A phenylalanine, set on a helix among acidic neighbours, marked the site on our target, a YfcL family protein from Colwelliaceae. The binder was an antibody Fv.

The target sequence: MNNTISTLVELYEFLDSLFDQDCDADTLFASGYLRGFISLVASEFGDENMKITTDFIEAISQGVSKAKSELSPQDSVIVNNFWLQLQHKFTA

The starting design: VH: QVQLVQSGAEVKKPGASVKVSCKASGYKFRLHHIHWVRQAPGQGLEWMGRIFPKSDRAKYAPRLQDRVTMTRDTSTSTVYMELSSLRSEDTAVYYCARDDLSGTSFSDALLYWGQGTTVTVSS VL: DVVMTQSPLSLPVTLGQPASISCKSSQSLLSLFGNNLLNWFQQRPGQSPRRLIYKASNRSSGVPDRFSGSGSGTDFTLKISRVEAEDVGVYYCMQDLLSHRTFGQGTRLEIK

Every structure and binding verdict here was a prediction from a modelled interface, with nothing measured. H: and L: mark the binder's heavy and light chains, target residues have no prefix, and numbering runs sequentially along each chain.

At the outset, the heavy chain gathered around that phenylalanine, Phe19, and the light chain around Asp26. Each mutant was made from, and compared with, the best design so far, which I'll call the parent sequence.

The first mutant combined L:Phe33 to Leu with L:Leu97 to Ile. The ring had rested against Asp26, Ile78 and Asn81, while L:Leu97 grazed Cys23 and Asp24. Predicted affinity was reduced. No reliable pose emerged, so lost ring packing was only a possible cause.

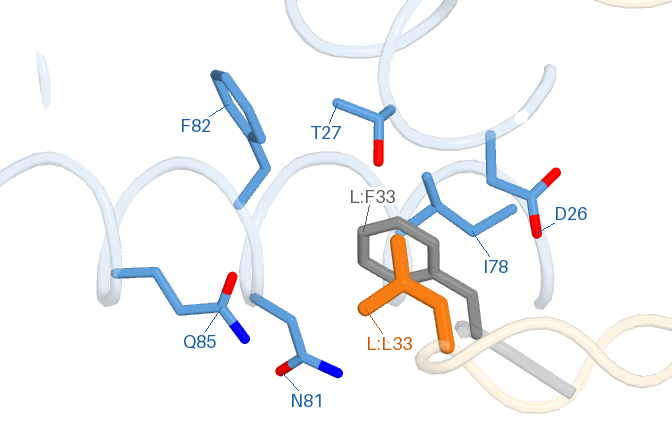
L:Phe33 to Leu near Asp26, Ile78 and Asn81, with the old side chain gray, the new one orange and target residues blue. In every panel, a dashed line is a polar contact in that particular model; the text goes by what most predictions agree on, which may be fewer bonds.

Next came L:Leu37 to Gly with L:Asn58 to Tyr. The leucine had lain against Asp24 and Ala25, and the asparagine just reached Gln74. Modelled binding moved downward. The binder could not be placed with confidence, but glycine presumably left a gap over Ala25.

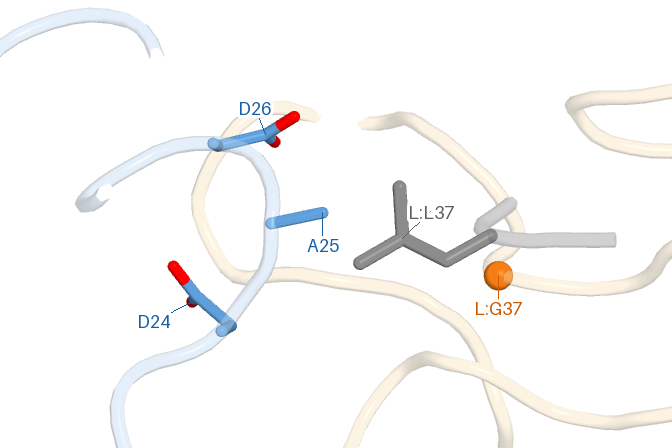
L:Leu37 to Gly beside Asp24, Ala25 and Asp26.

H:Lys54 to Arg was paired with L:Asn35 to Arg. The lysine had formed salt bridges with Glu13 and Asp16, close to Arg35, and the asparagine had hydrogen-bonded to Asp26. The pair was predicted to leave a far poorer binder. Its geometry was uncertain, though arginine's bulky tip may have fitted badly at either position.

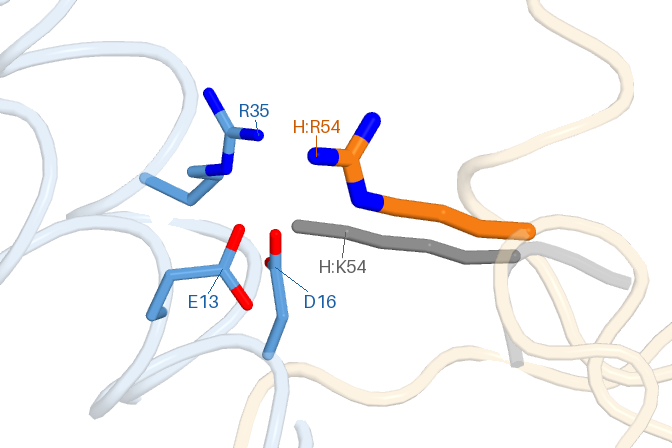
H:Lys54 to Arg, overlaid on the earlier pose with Glu13, Asp16 and Arg35.

Then came H:Leu31 to Asp with H:Lys54 to Gly. The leucine had brushed Asp16, Phe19 and Arg35, near the lysine's salt bridges. The computed verdict was a badly impaired binder. There was no trustworthy pose, but removing a positive charge and adding a negative one plausibly suited this acidic patch poorly.

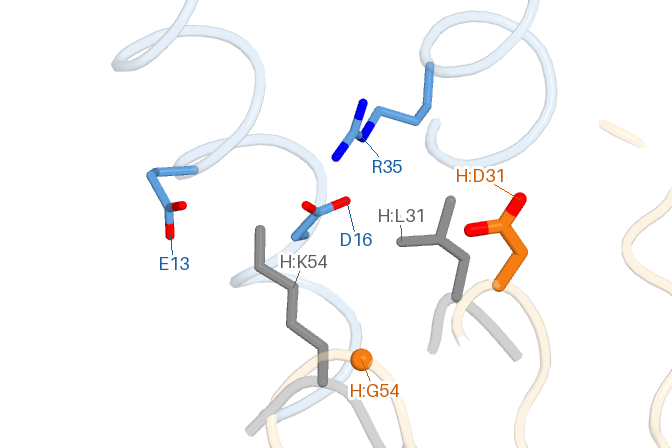
H:Lys54 to Gly and H:Leu31 to Asp, overlaid on the earlier pose with Glu13, Asp16 and Arg35.

Another mutant joined H:Ser102 to Thr with L:Leu37 to Tyr. The serine had skimmed Gly32 and Tyr33, while the leucine covered Asp24 and Ala25. Predicted binding improved, and both swaps entered the parent sequence.

L:Tyr37 lay against Ala25 and Asp26 and hydrogen-bonded to the latter, whereas H:Thr102 only grazed Gly32 and Gly36. Elsewhere, H:Phe106 settled onto Phe29 and Tyr33, and L:Phe33 reached Val77, although Asp26 lost its packing with L:Asn35 and its salt bridge with L:Lys55. Tyrosine's combination of ring and hydroxyl offered a likely explanation, but neither swap was tested alone.

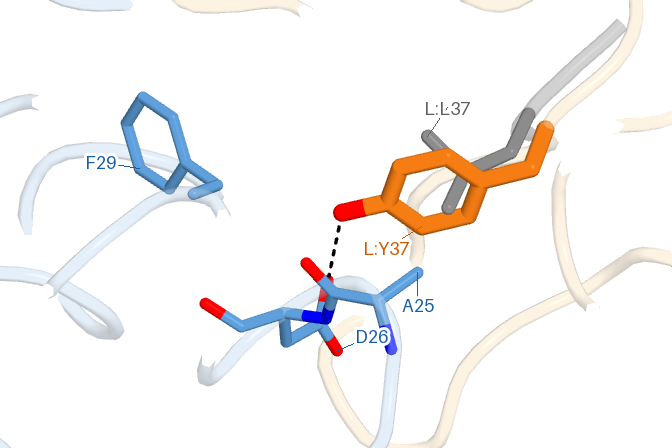
L:Leu37 to Tyr near Ala25, Asp26 and Phe29, with the old binder overlaid on the new pose.

On that background, H:Leu31 to Val accompanied H:Phe52 to Tyr. The leucine now leaned on Arg35, and the phenylalanine on Asp16, Phe19 and Asp20. In a word, the prediction was worse. H:Tyr52 kept Phe19 and hydrogen-bonded to the Asp16 backbone, but the valine merely brushed Asp16 and Phe19, and H:Arg57 lost its packing against Asp20. The new bond apparently did not repay the lost packing.

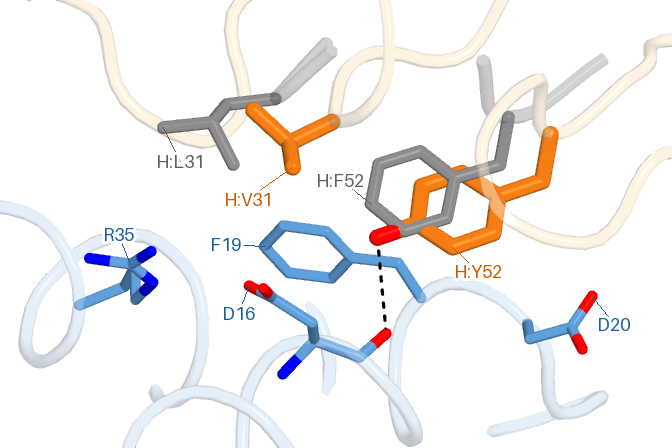
H:Phe52 to Tyr and H:Leu31 to Val among Asp16, Phe19, Asp20 and Arg35.

H:Phe52 to Leu and H:Phe106 to Met replaced the ring beside Phe19 and the ring against Phe29 and Tyr33. Predicted affinity was sharply reduced. Without a dependable pose, I could only infer that these aromatic target residues preferred flat rings to aliphatic partners.

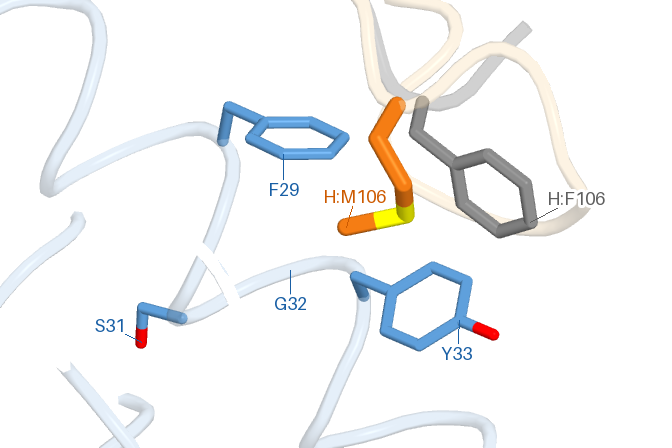
H:Phe106 to Met, overlaid on the earlier pose with Phe29, Gly32 and Tyr33.

H:Leu31 to Asp returned, now with H:Thr102 to Ser. The leucine had rested on Arg35, and the threonine had scarcely met Gly32 and Gly36. Modelled binding moved steeply downward. The aspartate only grazed Phe19, forming no salt bridge with Arg35, and the serine grazed Gly32. Lost packing and an extra negative charge near Asp16 may have mattered, though the serine's share was unknown.

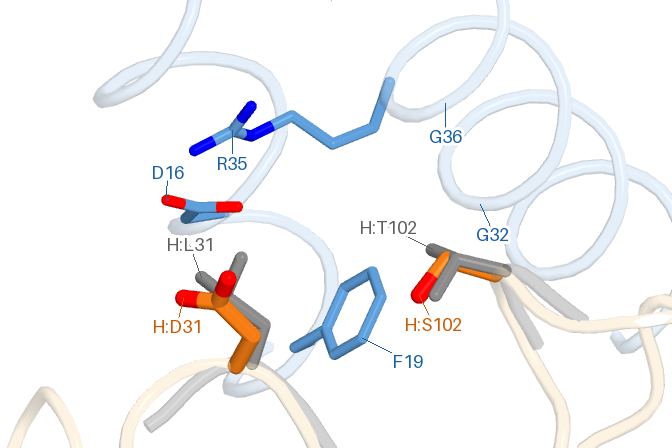
H:Leu31 to Asp and H:Thr102 to Ser with Asp16, Phe19, Gly32 and Arg35.

In the light chain, L:Phe33 to Ser came with L:Gly34 to Asn. The phenylalanine had covered Asp26, Val77 and Ile78, its backbone hydrogen-bonding to Asp26, while the glycine skimmed Gln74. This was predicted to make a much poorer binder. The serine hydrogen-bonded to Asp26 and kept Ile78 but gave up Val77, and the asparagine still only skimmed Gln74. A small polar residue probably covered too little of the hydrophobic surface.

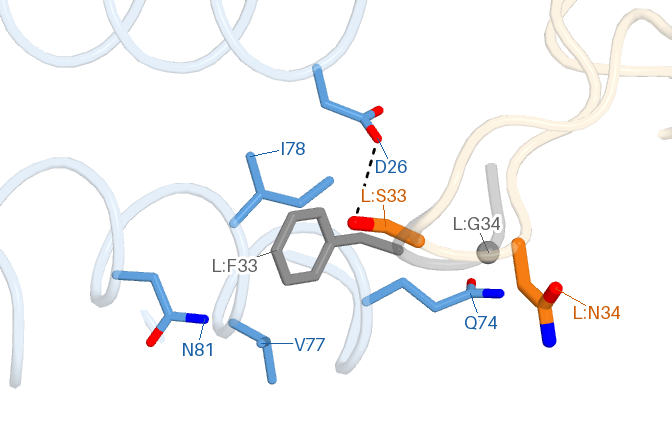
L:Phe33 to Ser and L:Gly34 to Asn near Asp26, Gln74, Val77 and Ile78.

L:Phe33 to Ile and L:Tyr37 to Trp changed that same ring along with the tyrosine on Ala25 and Asp26. The computed verdict was a severely impaired binder. Tryptophan preserved the tyrosine's contacts and added Phe29, while isoleucine lost Val77 and the backbone bond to Asp26. Those losses may have contributed, but the contacts did not fully explain so large a fall.

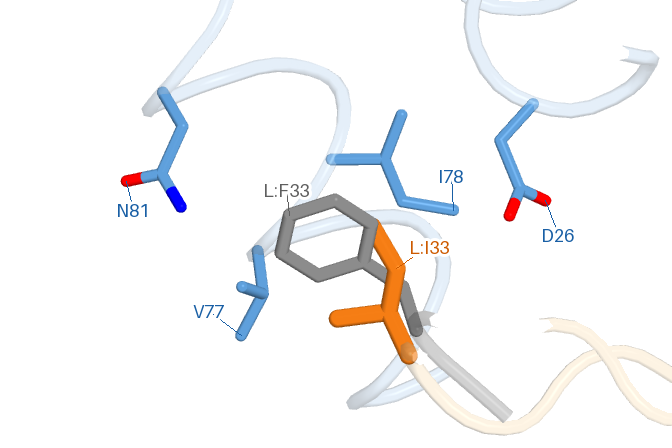
L:Phe33 to Ile beside Asp26, Val77 and Ile78.

H:Asp108 to Val was tried with L:Tyr37 to Ser. The aspartate had hardly touched Leu28, whereas the tyrosine held Ala25 and Asp26. Predicted binding worsened greatly. No convincing pose was found, though serine was probably too short to do the tyrosine's work.

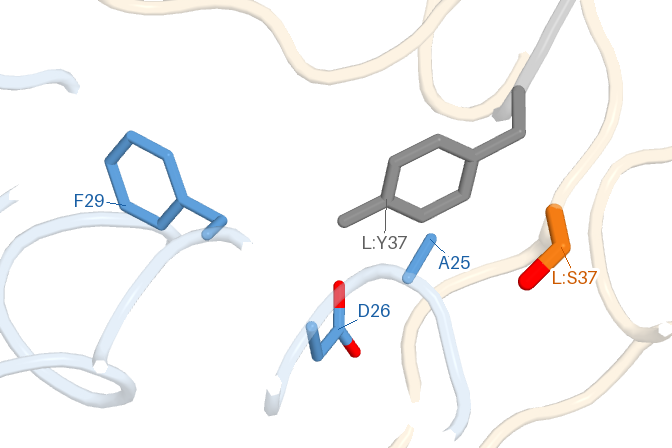
L:Tyr37 to Ser beside Ala25, Asp26 and Phe29.

The next mutant carried H:Arg57 to His and L:Gly34 to Leu. The arginine had lain along Asp20, and the glycine lightly met Gln74. My one-word summary of the prediction was worse. The leucine's backbone hydrogen-bonded to Gln74, but histidine scarcely reached Asp20, perhaps because it was shorter and largely uncharged.

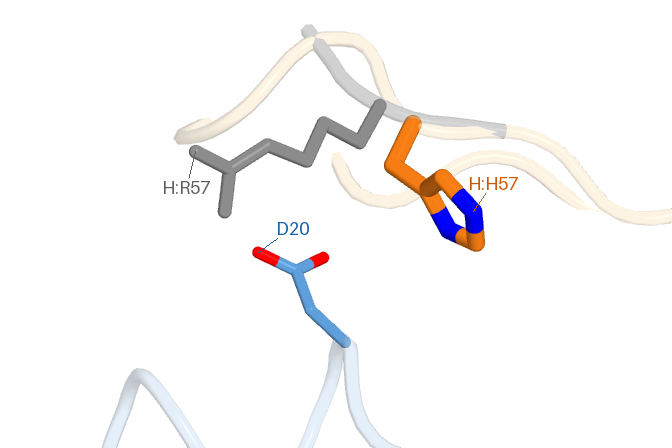
H:Arg57 to His beside Asp20.

H:Asp108 to Leu was combined with L:Phe33 to Tyr. The aspartate had only brushed Leu28, while the phenylalanine covered Asp26, Val77 and Ile78. Predicted affinity was improved, and both swaps joined the parent sequence.

H:Leu108 nestled against Ala25 and Leu28, and L:Tyr33 retained the ring's packing, though without the backbone bond to Asp26. Replacing a charge with hydrocarbon beside nonpolar residues plausibly helped, but the credit could not be divided. Valine at H:108 had appeared in a losing mutant, though that one also lacked L:Tyr37.

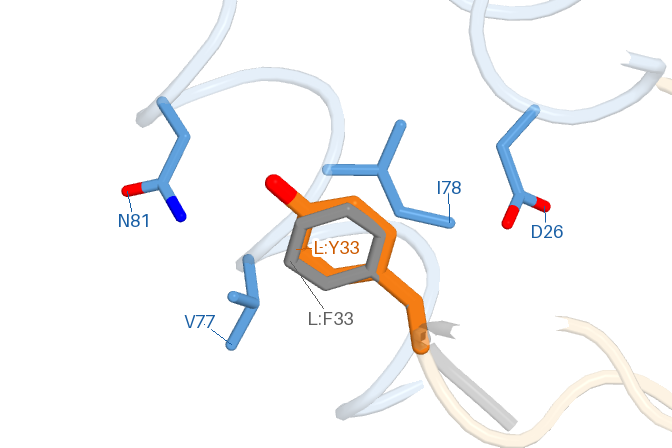
L:Phe33 to Tyr beside Asp26, Val77 and Ile78.

From there, H:Lys54 to Gly was paired with L:Tyr37 to Met. The lysine had bridged to Glu13 and Asp16, and the tyrosine had engaged Ala25 and Asp26. Modelled binding moved far downward. The pose was unresolved, but neither new side chain could supply the old polar bonds, a likely cost.

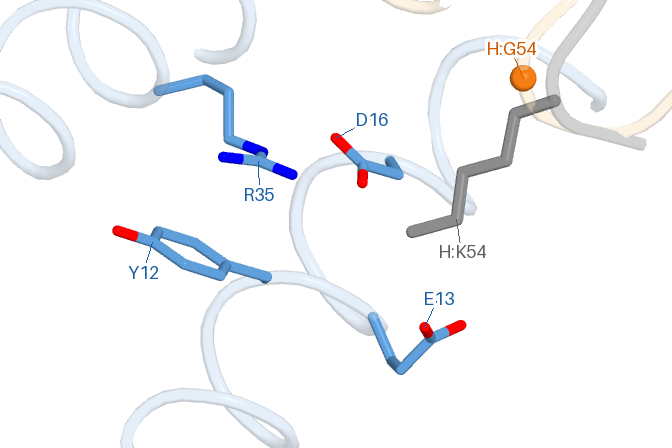
H:Lys54 to Gly, overlaid on the earlier pose with Glu13, Asp16 and Arg35.

H:Lys54 to Glu came with H:Leu101 to Phe. The lysine had made those same salt bridges, and the leucine had sat against Phe19, Phe29 and Gly32. The result was predicted to be a far poorer binder. The glutamate lay near the like-charged Glu48, and H:Phe101 kept Phe29 and Gly32 but left Phe19. Phe19 also lost its packing with H:Phe52 and its backbone bond to H:His33, while H:Leu31 came off Arg35. New bonds from H:Arg50 to the Phe19 backbone and from H:Arg57 to Asp20 apparently could not compensate. Charge reversal, the larger ring or both may have shifted the heavy chain.

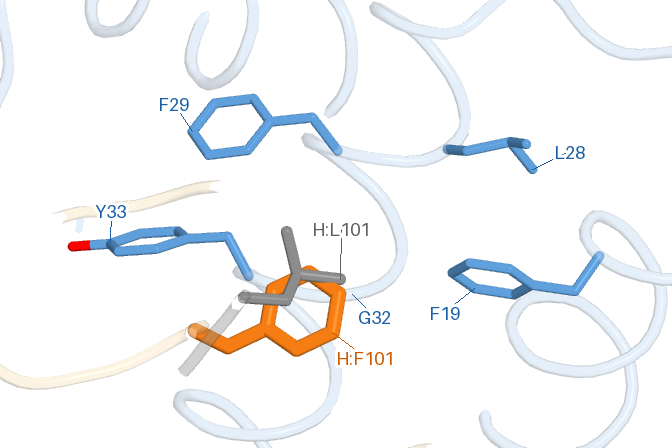
H:Leu101 to Phe among Phe19, Leu28, Phe29 and Gly32.

L:Tyr33 to Ser was tried with L:Gly34 to Tyr. The original ring had covered Asp26, Val77 and Ile78, and the glycine had grazed Gln74. The computed verdict was an impaired binder. Serine again hydrogen-bonded to Asp26 and kept Ile78 without Val77, and L:Tyr37 gained a bond to the Asp26 backbone. L:Tyr34 only brushed Gln74, so a ring one position along seemed no substitute.

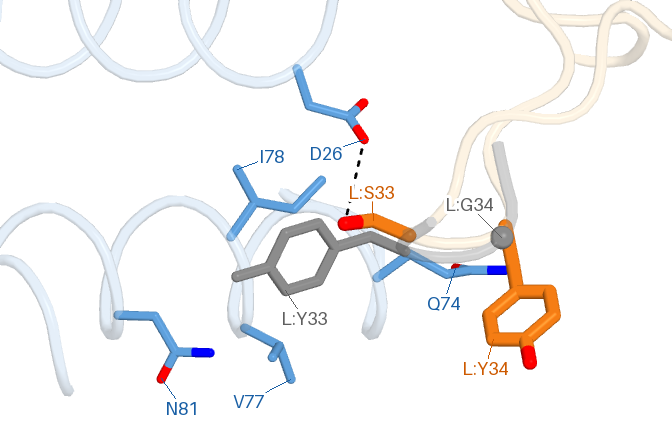
L:Tyr33 to Ser and L:Gly34 to Tyr near Asp26, Gln74, Val77 and Ile78.

The best design overall therefore carried H:Ser102 to Thr, H:Asp108 to Leu, L:Phe33 to Tyr and L:Leu37 to Tyr. It was predicted to bind far better than the start, with moderate confidence in its modelled interface.

Its sequence: VH: QVQLVQSGAEVKKPGASVKVSCKASGYKFRLHHIHWVRQAPGQGLEWMGRIFPKSDRAKYAPRLQDRVTMTRDTSTSTVYMELSSLRSEDTAVYYCARDDLTGTSFSLALLYWGQGTTVTVSS VL: DVVMTQSPLSLPVTLGQPASISCKSSQSLLSLYGNNYLNWFQQRPGQSPRRLIYKASNRSSGVPDRFSGSGSGTDFTLKISRVEAEDVGVYYCMQDLLSHRTFGQGTRLEIK

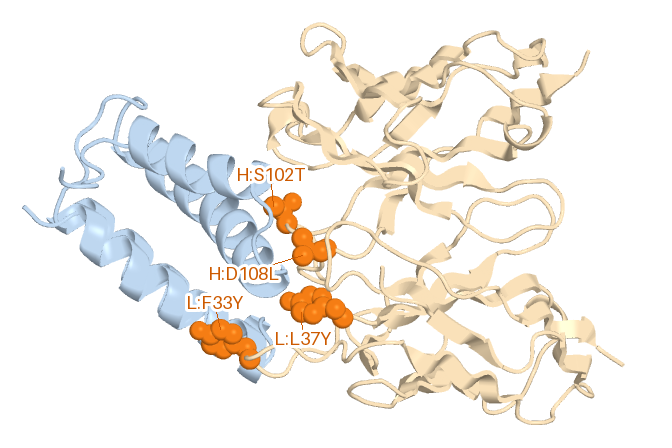
The whole final complex, with the target pale blue, the binder pale orange and side chains that differ from the start as orange spheres.

So what did this target want? Since swaps always came in pairs, each preference remained an inference. Around Phe19 and Phe29, the predictions favored hydrophobic cover from H:Phe52, H:Leu101 and H:Phe106, with H:His33 bonding to the Phe19 backbone. They favored leucines at H:108, over Ala25 and Leu28, and at H:31, against Arg35. Along the acidic stretch, they favored keeping H:Lys54 for Glu13 and Asp16, and H:Arg57 beside Asp20. Around Asp26, they favored an aromatic ring at L:33 reaching Val77 and Ile78, and a tyrosine at L:37 that both packed and hydrogen-bonded.

The predictions argued against replacing H:Lys54, even with arginine, putting an acid at H:31, or trading the interface rings for small or aliphatic side chains. They also tended to disfavor a new hydrogen bond when it came at the expense of packing.